# Side-chain swaps in a nanobody against a 2OG-Fe dioxygenase

The target is a 2OG-Fe dioxygenase family protein from Pseudomonadota.

Target sequence: MSLACAQIVLDAQAVQSMGDDINKHGWAYRDGQGLAQRFNLDADSWAEFASYWDGLVLDEYMADRGTYRLRRYSEFDYRVGGSLHKLPHAPYEQARYINTLNGGVARHFLPLEDGMVEHPFFTALLSGMARVFDRAAGATCDWNIRLHPYRIVTNDAEQGKPTPEGRHRDGVDYIVMLLIRRVGITGGTTRVSNPLNKTLCEVTLANGLDMIVGDDQQIMHEVSPINSLEIGRQGHRDALVIAFTRKGG

Starting nanobody, numbered sequentially rather than by an antibody scheme: QVQLQESGGGLVQAGGSLRLSCTTSGRTFSDLGMSWFRQAPGEEREFVGAINQDTGTTYYADSVKGRFTISRDNAKNTFYLQMNSLKTEDTAVYYCAANRAGFFTRFESYYQYWGQGTQVTVSS

Predicted starting complex, target first:
């Protein structure tokens, strides 16, 4: 007779260390293998969660008319100690000074699939990161959380651009950049810089669950274009971008 | 386990040159994020320079830009710091550091492996 397995949840030591790094540096990096241990996340559960990237759909709002980005979008409210609340589906919109490529345009995307939202790691990730950002902020906050799963495709005819707008901020309080997987590509290197364009960190997120988190008020970020590893083969980069904004009082 | 060993330190006259070496063992050299740091007496340890092994891009502290050059020899698992036009303020213990995740950062808290340090003294 075996005891019940431990839950998928981000442990308190990881919350503390990530929150402290954000306070010290404005950002933190964690490798996926270490994070899997800190979440108590097994390989099968991860693979199931990652499989939802196969259901992403073409982004028809690319200002460069590129056909290299697939995505969905959903929005949530969350406070540590409470329930994760999916908001009624709404268009995504950013101010033009935040996103010079697509700012000022309401974009209508399909919502996240129910299976992804109901996956145990989904709740663990959002609640775990809310705990991290509460620590970084120095208070328990009411969070608006915007979810951006992306697949960036590249082939011989079209280079994939994870950040077609280049170096930018998302215009939120905190951001999570999580790698899901890389398939047959080169490039896709993340650069974190300060507002004066001094490079603070440059890393190619390479393995599933590799993560950068940042204080979007202190840092800027960009990801280099991707190319196919092999001529004649399509490649792709799957990522999850999560934006946390404190809700007003 | 990664072991780092610095060499090439010593006494040099201002305006002179030195080349520091850092030999690595225990893991594939190209998988490590490699950096040089230094610490003058009574000062906090400071970033000197690094290479992003994926992109080949080198990064330098403002105080050494144009005078110091980082290079590597993958066949010898060796990481170099060429220091030219040395100034008395370059006097410090120089440390080679590596992070196991293989990325560039200027923040020492991300480096798990450190050499013992090599003294560089620049006389006027």
């Amino acid at each position: 007779m075996s005891l019940a397995c431990a839950q998928i949840v981000l442990d308190a030591q990881a919350v503390q260390s990530m929150g402290d790094d954000i306070n010290k540096h404005g950002w933190a990096y964690r490798d996926g293998q270490g994070l899997a241990q800190r979440f108590n996340l097994d390989a099968d559960s991860w693979a199931e969660f990652a499989s939802y990237w196969d259901g992403l759909v073409l982004d028809e709002y690319m200002a460069d008319r590129g056909t290299y980005r697939l995505r969905r979008y959903s929005e949530f409210d969350y406070r540590v100690g409470g329930s994760l609340h999916k908001l009624p589906h709404a268009p995504y919109e950013q101010a033009r000074y935040i996103n010079t490529l697509n700012g000022g345009v309401a974009r209508h995307f399909l919502p996240l699939e129910d299976g992804m939202v109901e996956h145990p790691f989904f709740t663990a990730l959002l609640s775990g990161m809310a705990r991290v950002f509460d620590r970084a902020a120095g208070a328990t906050c009411d969070w608006n959380i915007r979810l951006h799963p992306y697949r960036i495709v590249t082939n011989d005819a079209e280079q994939g651009k994870p950040t077609p707008e280049g170096r930018h901020r998302d215009g939120v309080d905190y951001i999570v950049m999580l790698l899901i997987r890389r398939v047959g590509i080169t490039g896709g290197t993340t650069r974190v810089s300060n507002p004066l364009n001094k490079t603070l960190c440059e890393v190619t997120l390479a393995n599933g669950l590799d993560m950068i988190v940042g204080d979007d008020q202190q840092i800027m970020h960009e990801v280099s274009p991707i190319n196919s590893l092999e001529i004649g083969r399509q490649g792709h980069r799957d990522a999850l971008v999560i934006a946390f904004t404190r809700k007003g009082g | 386990q990664v072991q780092l060993q610095e060499s090439g330190g010593g006494l040099v006259q201002a305006g002179g040159s030195l080349r520091l070496s850092c030999t690595t063992s225990g893991r594939t050299f190209s998988d490590l994020g490699m950096s040089w740091f230094r610490q003058a007496p009574g000062e906090e340890r400071e970033f000197v320079g690094a290479i992003n092994q994926d992109t080949g891009t080198t990064y330098y502290a403002d105080s050494v830009k144009g005078r110091f050059t980082i290079s590597r020899d993958n066949a010898k698992n060796t990481f170099y710091l060429q220091m030219n036009s040395l100034k008395t303020e370059d006097t410090a213990v120089y440390y080679c550091a590596a992070n196991r995740a293989g990325f560039f950062t200027r923040f020492e808290s991300y480096y798990q492996y450190w050499g013992q340090g090599t003294q560089v003294t620049v006389s006027s």

All structures and binding outcomes here are computer predictions, not measurements.

## CDR3 and the neighbouring loops

What does the swap F103L do in the binder's CDR3?

Result: Predicted affinity is much higher, and this candidate becomes the baseline, the design on which further swaps are made. Leucine lies against the target's Tyr29, Cys201 and Val203, just as phenylalanine does, while binder Arg106 loses its contacts with target Lys198 and Thr199. The contacts do not explain the gain, though a smaller, branched side chain may fit this hydrophobic patch more comfortably.

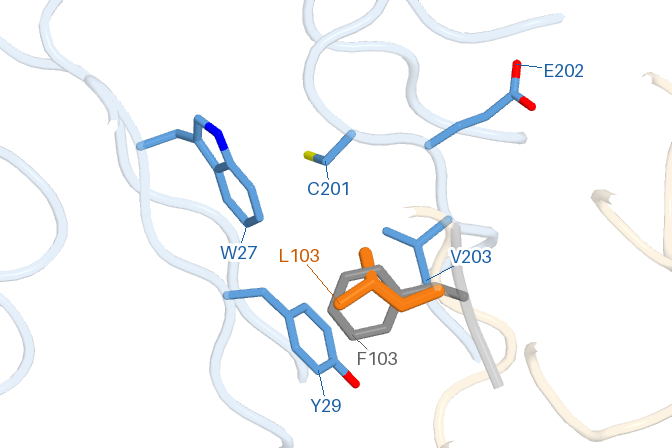
F103L, with the old side chain in gray, the new one in orange, and target residues including Tyr29, Cys201 and Val203 in blue. Only one of the repeated predictions is pictured each time, with dashes for its possible hydrogen bonds; the text follows the consensus of the predictions, so the two can differ.

How does Y110W, further along CDR3, compare?

Result: The swap is predicted to be very harmful, so the baseline stays. Binder Tyr110 rests on the target's Trp27 and Tyr29 and hydrogen-bonds to its Asp21, Arg30 and Tyr29 backbone. With tryptophan, the complex cannot be modelled reliably. The larger ring, which has no hydroxyl, probably cannot reproduce that combination of packing and polar bonds.

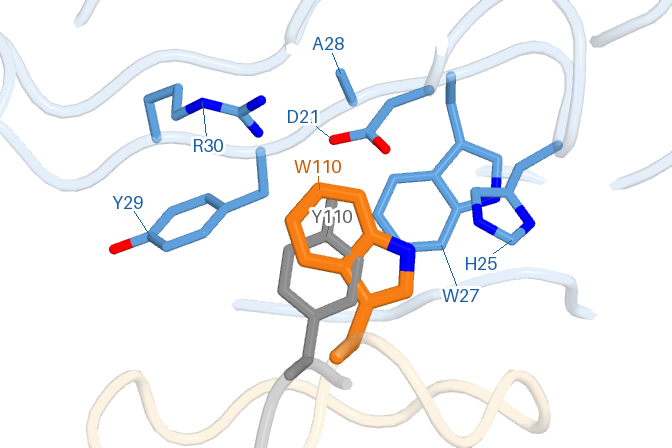
Y110W beside target Asp21, Trp27, Tyr29 and Arg30.

What happens when the binder takes D54R in CDR2 together with T105F in CDR3?

Result: Predicted affinity is far lower, and neither swap is kept. In the baseline, binder Asp54 hydrogen-bonds to target Thr204, and binder Thr105 sits against target Trp27. The candidate has no dependable bound structure. Either the charge reversal or the added bulk could be responsible.

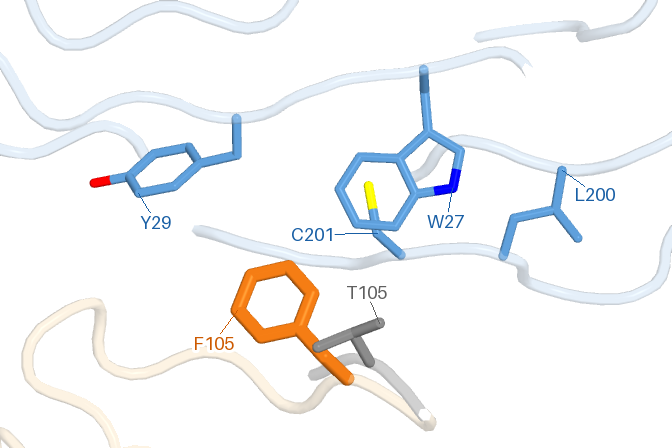
T105F, overlaid on the baseline's pose, with target Trp27, Tyr29, Leu200 and Cys201.

And if the binder pairs S30G in CDR1 with T105L?

Result: This pair is predicted to be very harmful and is dropped. Its placement on the target is uncertain. Binder Ser30 has no steady target contact to lose, which casts suspicion on position 105, where space beside target Trp27 may be tight. Neither candidate changes Thr105 alone, however.

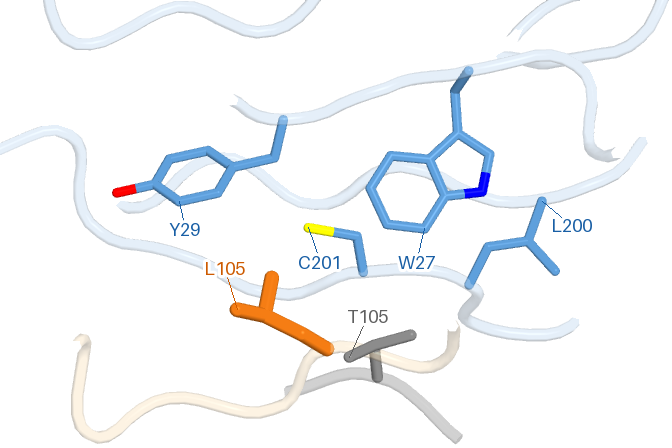
T105L near target Trp27, Tyr29, Leu200 and Cys201.

## The target segment from Lys198 to Glu202

What is the effect of F104N in the binder's CDR3?

Result: Predicted affinity is lower, and Phe104 stays. Its ring lies across the target's Thr199, Cys201 and Glu202, and its backbone hydrogen-bonds to that of Glu202. Asparagine keeps this bond and adds another to the same backbone, but gives up the packing. Elsewhere, binder Asp62 gains a salt bridge to target Lys198, and binder Thr105 gains contacts with target Leu200 and Cys201. These additions apparently do not make up for the ring.

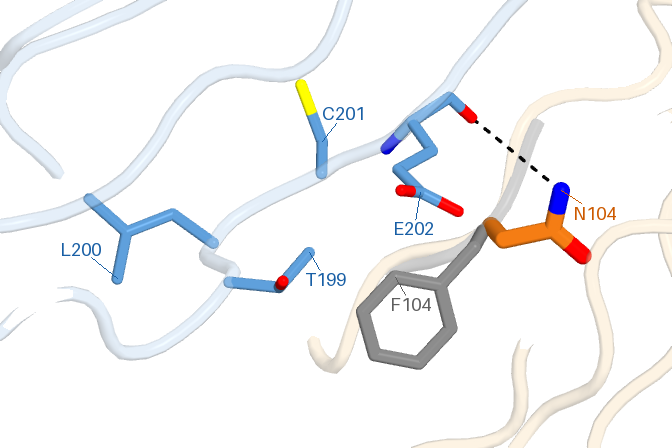
F104N alongside target Thr199, Leu200, Cys201 and Glu202.

How does F104E fare at the same binder position?

Result: The candidate has much lower predicted affinity and is set aside. No trustworthy binding arrangement emerges. Glutamate would remove the ring and bring a negative charge close to target Glu202, which may be why it does worse than neutral asparagine.

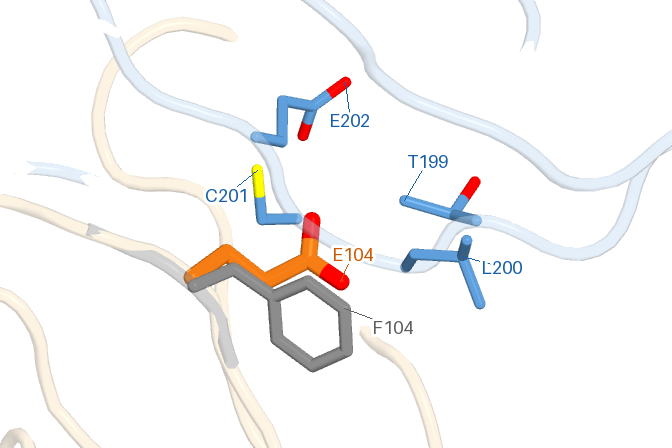
F104E, overlaid on the baseline's pose, with target Thr199, Cys201 and Glu202.

What follows from R106Y in the binder's CDR3?

Result: The swap is predicted to be helpful and joins the baseline. Binder Arg106 holds its positive charge near that of target Lys198. Tyrosine is neutral, leans against that lysine and hydrogen-bonds to the backbone of target Thr199. In this setting, closer contact with the target loop may account for the gain.

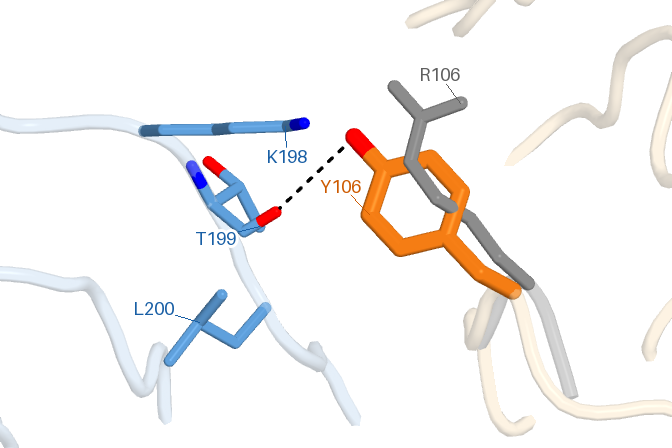
R106Y next to target Lys198, Thr199 and Leu200.

With Tyr106 in the binder, what does F104N do now?

Result: Predicted affinity is far lower, so the baseline keeps Phe104. Asparagine again bonds to the backbone of target Glu202 without replacing the ring's packing. Binder Tyr59 gains contact with Glu202, but binder Tyr106 loses its bond to target Thr199. A loss in both backgrounds suggests that this site needs its surface covered as well as its backbone paired.

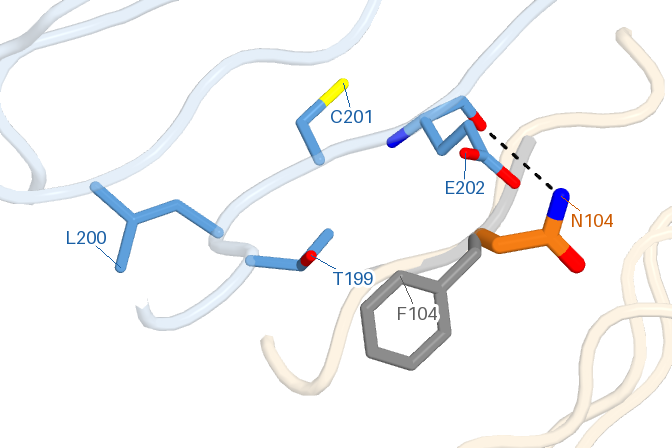
F104N with target Thr199, Leu200, Cys201 and Glu202.

## The target face around His25 and Trp27

What does Y110M do to the binder?

Result: It is predicted to be very harmful and is not kept. Methionine touches the target's His25 and Trp27, but loses tyrosine's contact with target Tyr29 and all of its hydrogen bonds. Binder Leu103 trades target Tyr29 for Trp27, and binder Phe104 and Tyr106 also lose contacts. Hydrophobic character alone seems insufficient at position 110.

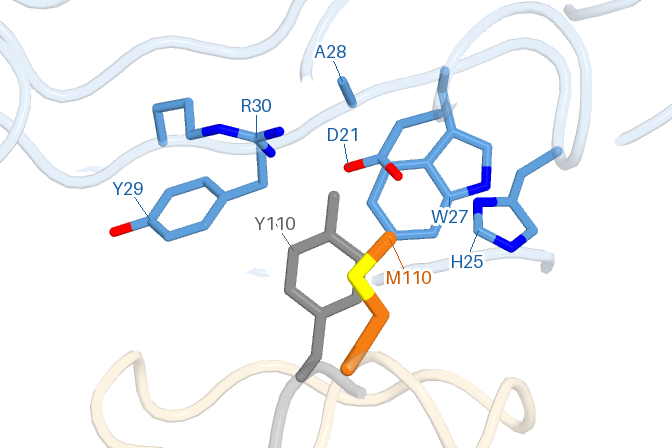
Y110M among target Asp21, His25, Trp27, Tyr29 and Arg30.

How does the binder respond to F107Q in CDR3?

Result: Predicted affinity is about the same, and the baseline is unchanged. Binder Phe107 rests on target His25 and Trp27, whereas glutamine reaches only His25. The hydrogen bonds from binder Tyr106 to target Thr199 and from binder Tyr110 to target Asp21 also disappear. The contacts do not show why these losses are tolerated, but a ring seems dispensable here.

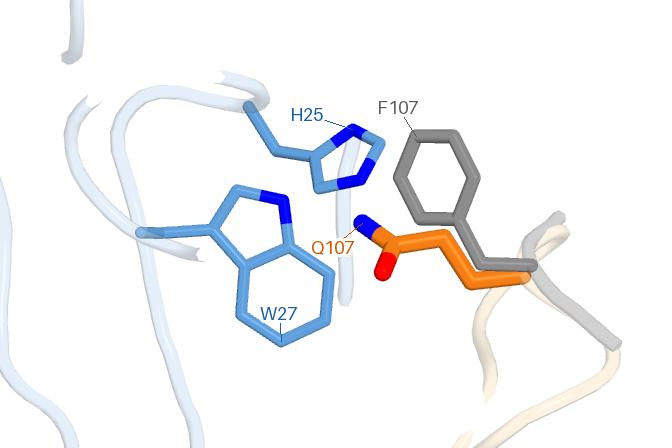
F107Q beside target His25 and Trp27.

What comes of combining Y106G and Y110D in the binder?

Result: Predicted affinity is much lower, and both tyrosines stay. The candidate cannot be placed on the target with confidence. Glycine removes the side chain that meets target Lys198, while aspartate removes the ring on target Trp27 and Tyr29 and could repel target Asp21. The share of each swap is unknown.

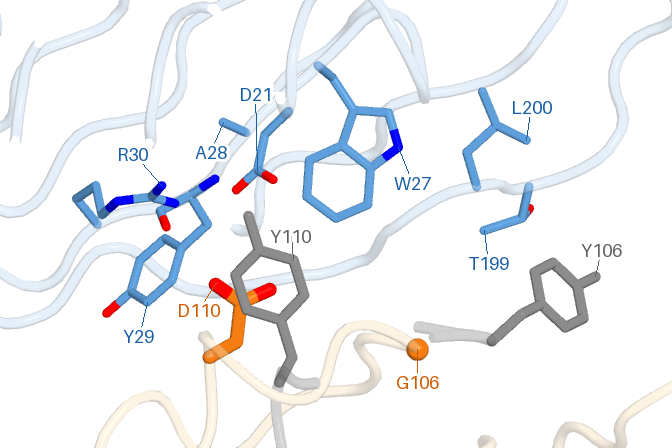
Y106G and Y110D with target Asp21, Trp27, Tyr29, Arg30 and Thr199.

What about F107Y together with Y110K in the binder?

Result: The pair is predicted to be very harmful and is discarded. Binder Tyr107 preserves the contacts with target His25 and Trp27. Binder Lys110 touches Trp27 and forms a salt bridge with target Asp21, but it lacks tyrosine's bonds to target Tyr29 and Arg30 and sits near that arginine's like charge. Binder Tyr106 also loses its bond to target Thr199. Y110K is the likelier cause, though it is not tested alone.

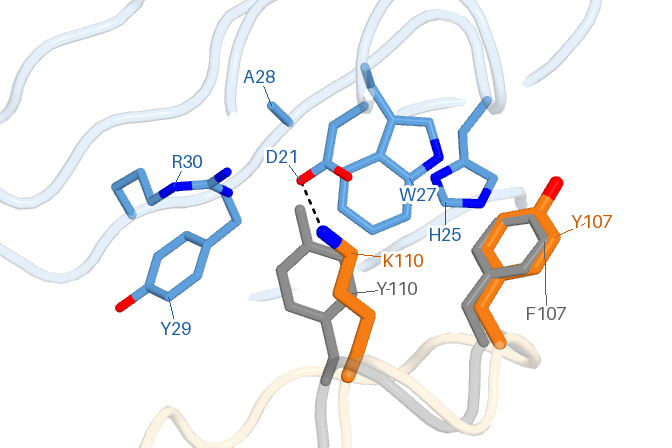
F107Y and Y110K near target Asp21, His25, Trp27, Tyr29 and Arg30.

Where does F107I leave the binder?

Result: Predicted affinity is higher, making this the new baseline. Isoleucine meets target His25 and Trp27 as phenylalanine does, while binder Tyr106 loses its contacts with target Lys198 and Thr199. Nothing in these contacts accounts for the gain; a compact hydrophobic side chain may simply sit better against the target's rings.

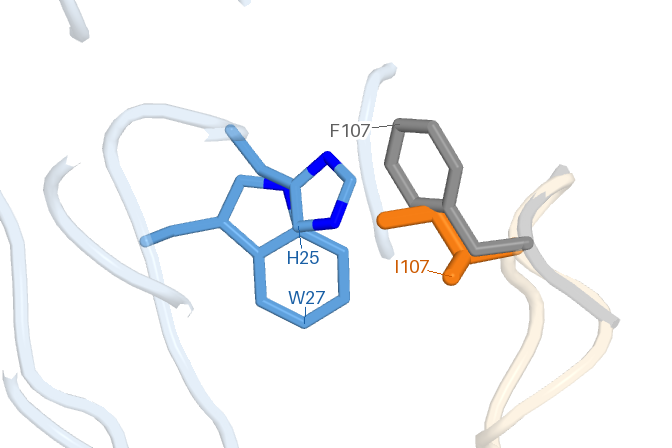
F107I against target His25 and Trp27.

## The rim of the interface

What changes with G102Y in the binder's CDR3?

Result: The swap is predicted to be very harmful, so Gly102 remains. Glycine only grazes target Glu202 and Val203, and tyrosine merely brushes these and target Thr204. Such faint contacts leave the loss unexplained. Glycine may permit a backbone shape that positions the binder's Leu103 and Phe104.

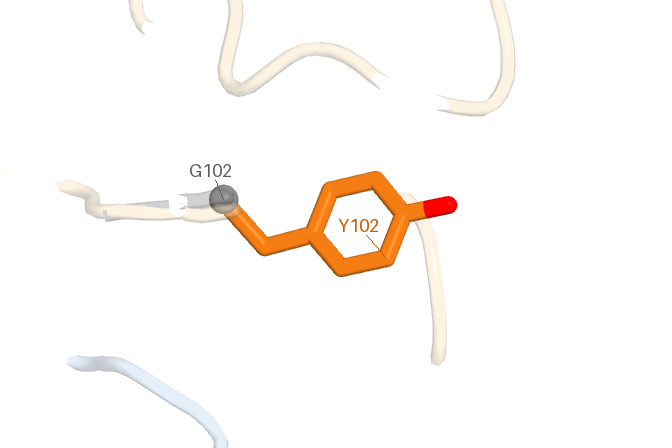
G102Y, with no target residue near enough to be drawn.

How does the binder do with G33L in CDR1 and Y106R in CDR3?

Result: Together the swaps are predicted to be helpful, and both enter the baseline. Binder position 33 makes no steady target contact before or after. Binder Tyr106 by now rests on target Leu200, whereas arginine regains the packing on target Lys198 and the bond to the Thr199 backbone, despite the like charge. Those contacts may matter more than which residue supplies them, or Leu33 may help shape the binder's loops. Neither swap can be credited alone.

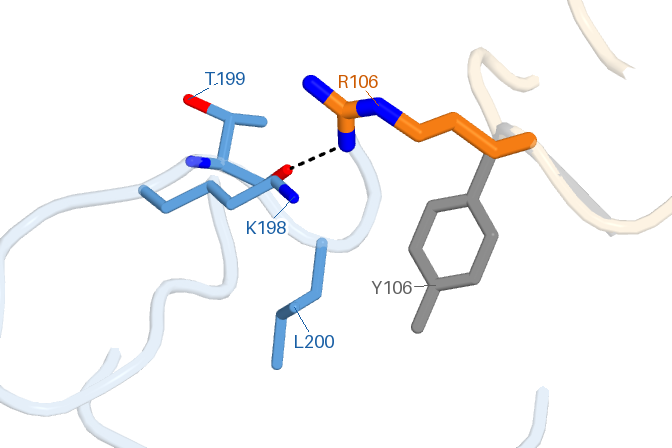
Y106R beside target Lys198, Thr199 and Leu200.

## The whole interface

The best candidate differs from the start by G33L, F103L and F107I. Its predicted affinity is much higher, and its interface is modelled with confidence.

Final sequence: QVQLQESGGGLVQAGGSLRLSCTTSGRTFSDLLMSWFRQAPGEEREFVGAINQDTGTTYYADSVKGRFTISRDNAKNTFYLQMNSLKTEDTAVYYCAANRAGLFTRIESYYQYWGQGTQVTVSS

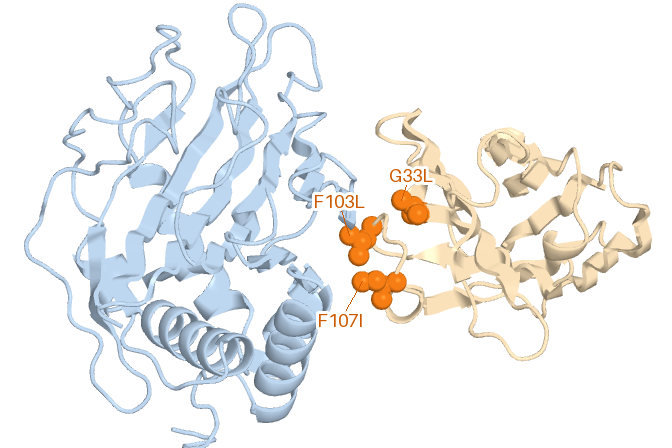
The final complex, with the target in pale blue, the binder in pale orange and the side chains that differ from the start as orange spheres.

The predictions favor a binder whose CDR3 spans the target's Trp27 and Tyr29 face and its strand around Cys201. They prefer branched hydrophobic residues to phenylalanine at binder positions 103 (leucine) and 107 (isoleucine), but favor the ring of Phe104 and the ring and hydroxyl of Tyr110. In CDR2, binder Asn52, Thr55 and Tyr59 hydrogen-bond to target Glu202, and binder Asp54 to target Thr204, though none is tested alone. Binder position 106 can take arginine or tyrosine, depending on the surrounding sequence.

On the binder, the predictions argue against polar or acidic replacements for Phe104, every tested substitute for Tyr110, and a bulky ring in place of Gly102. Less certainly, they also disfavor enlarging Thr105.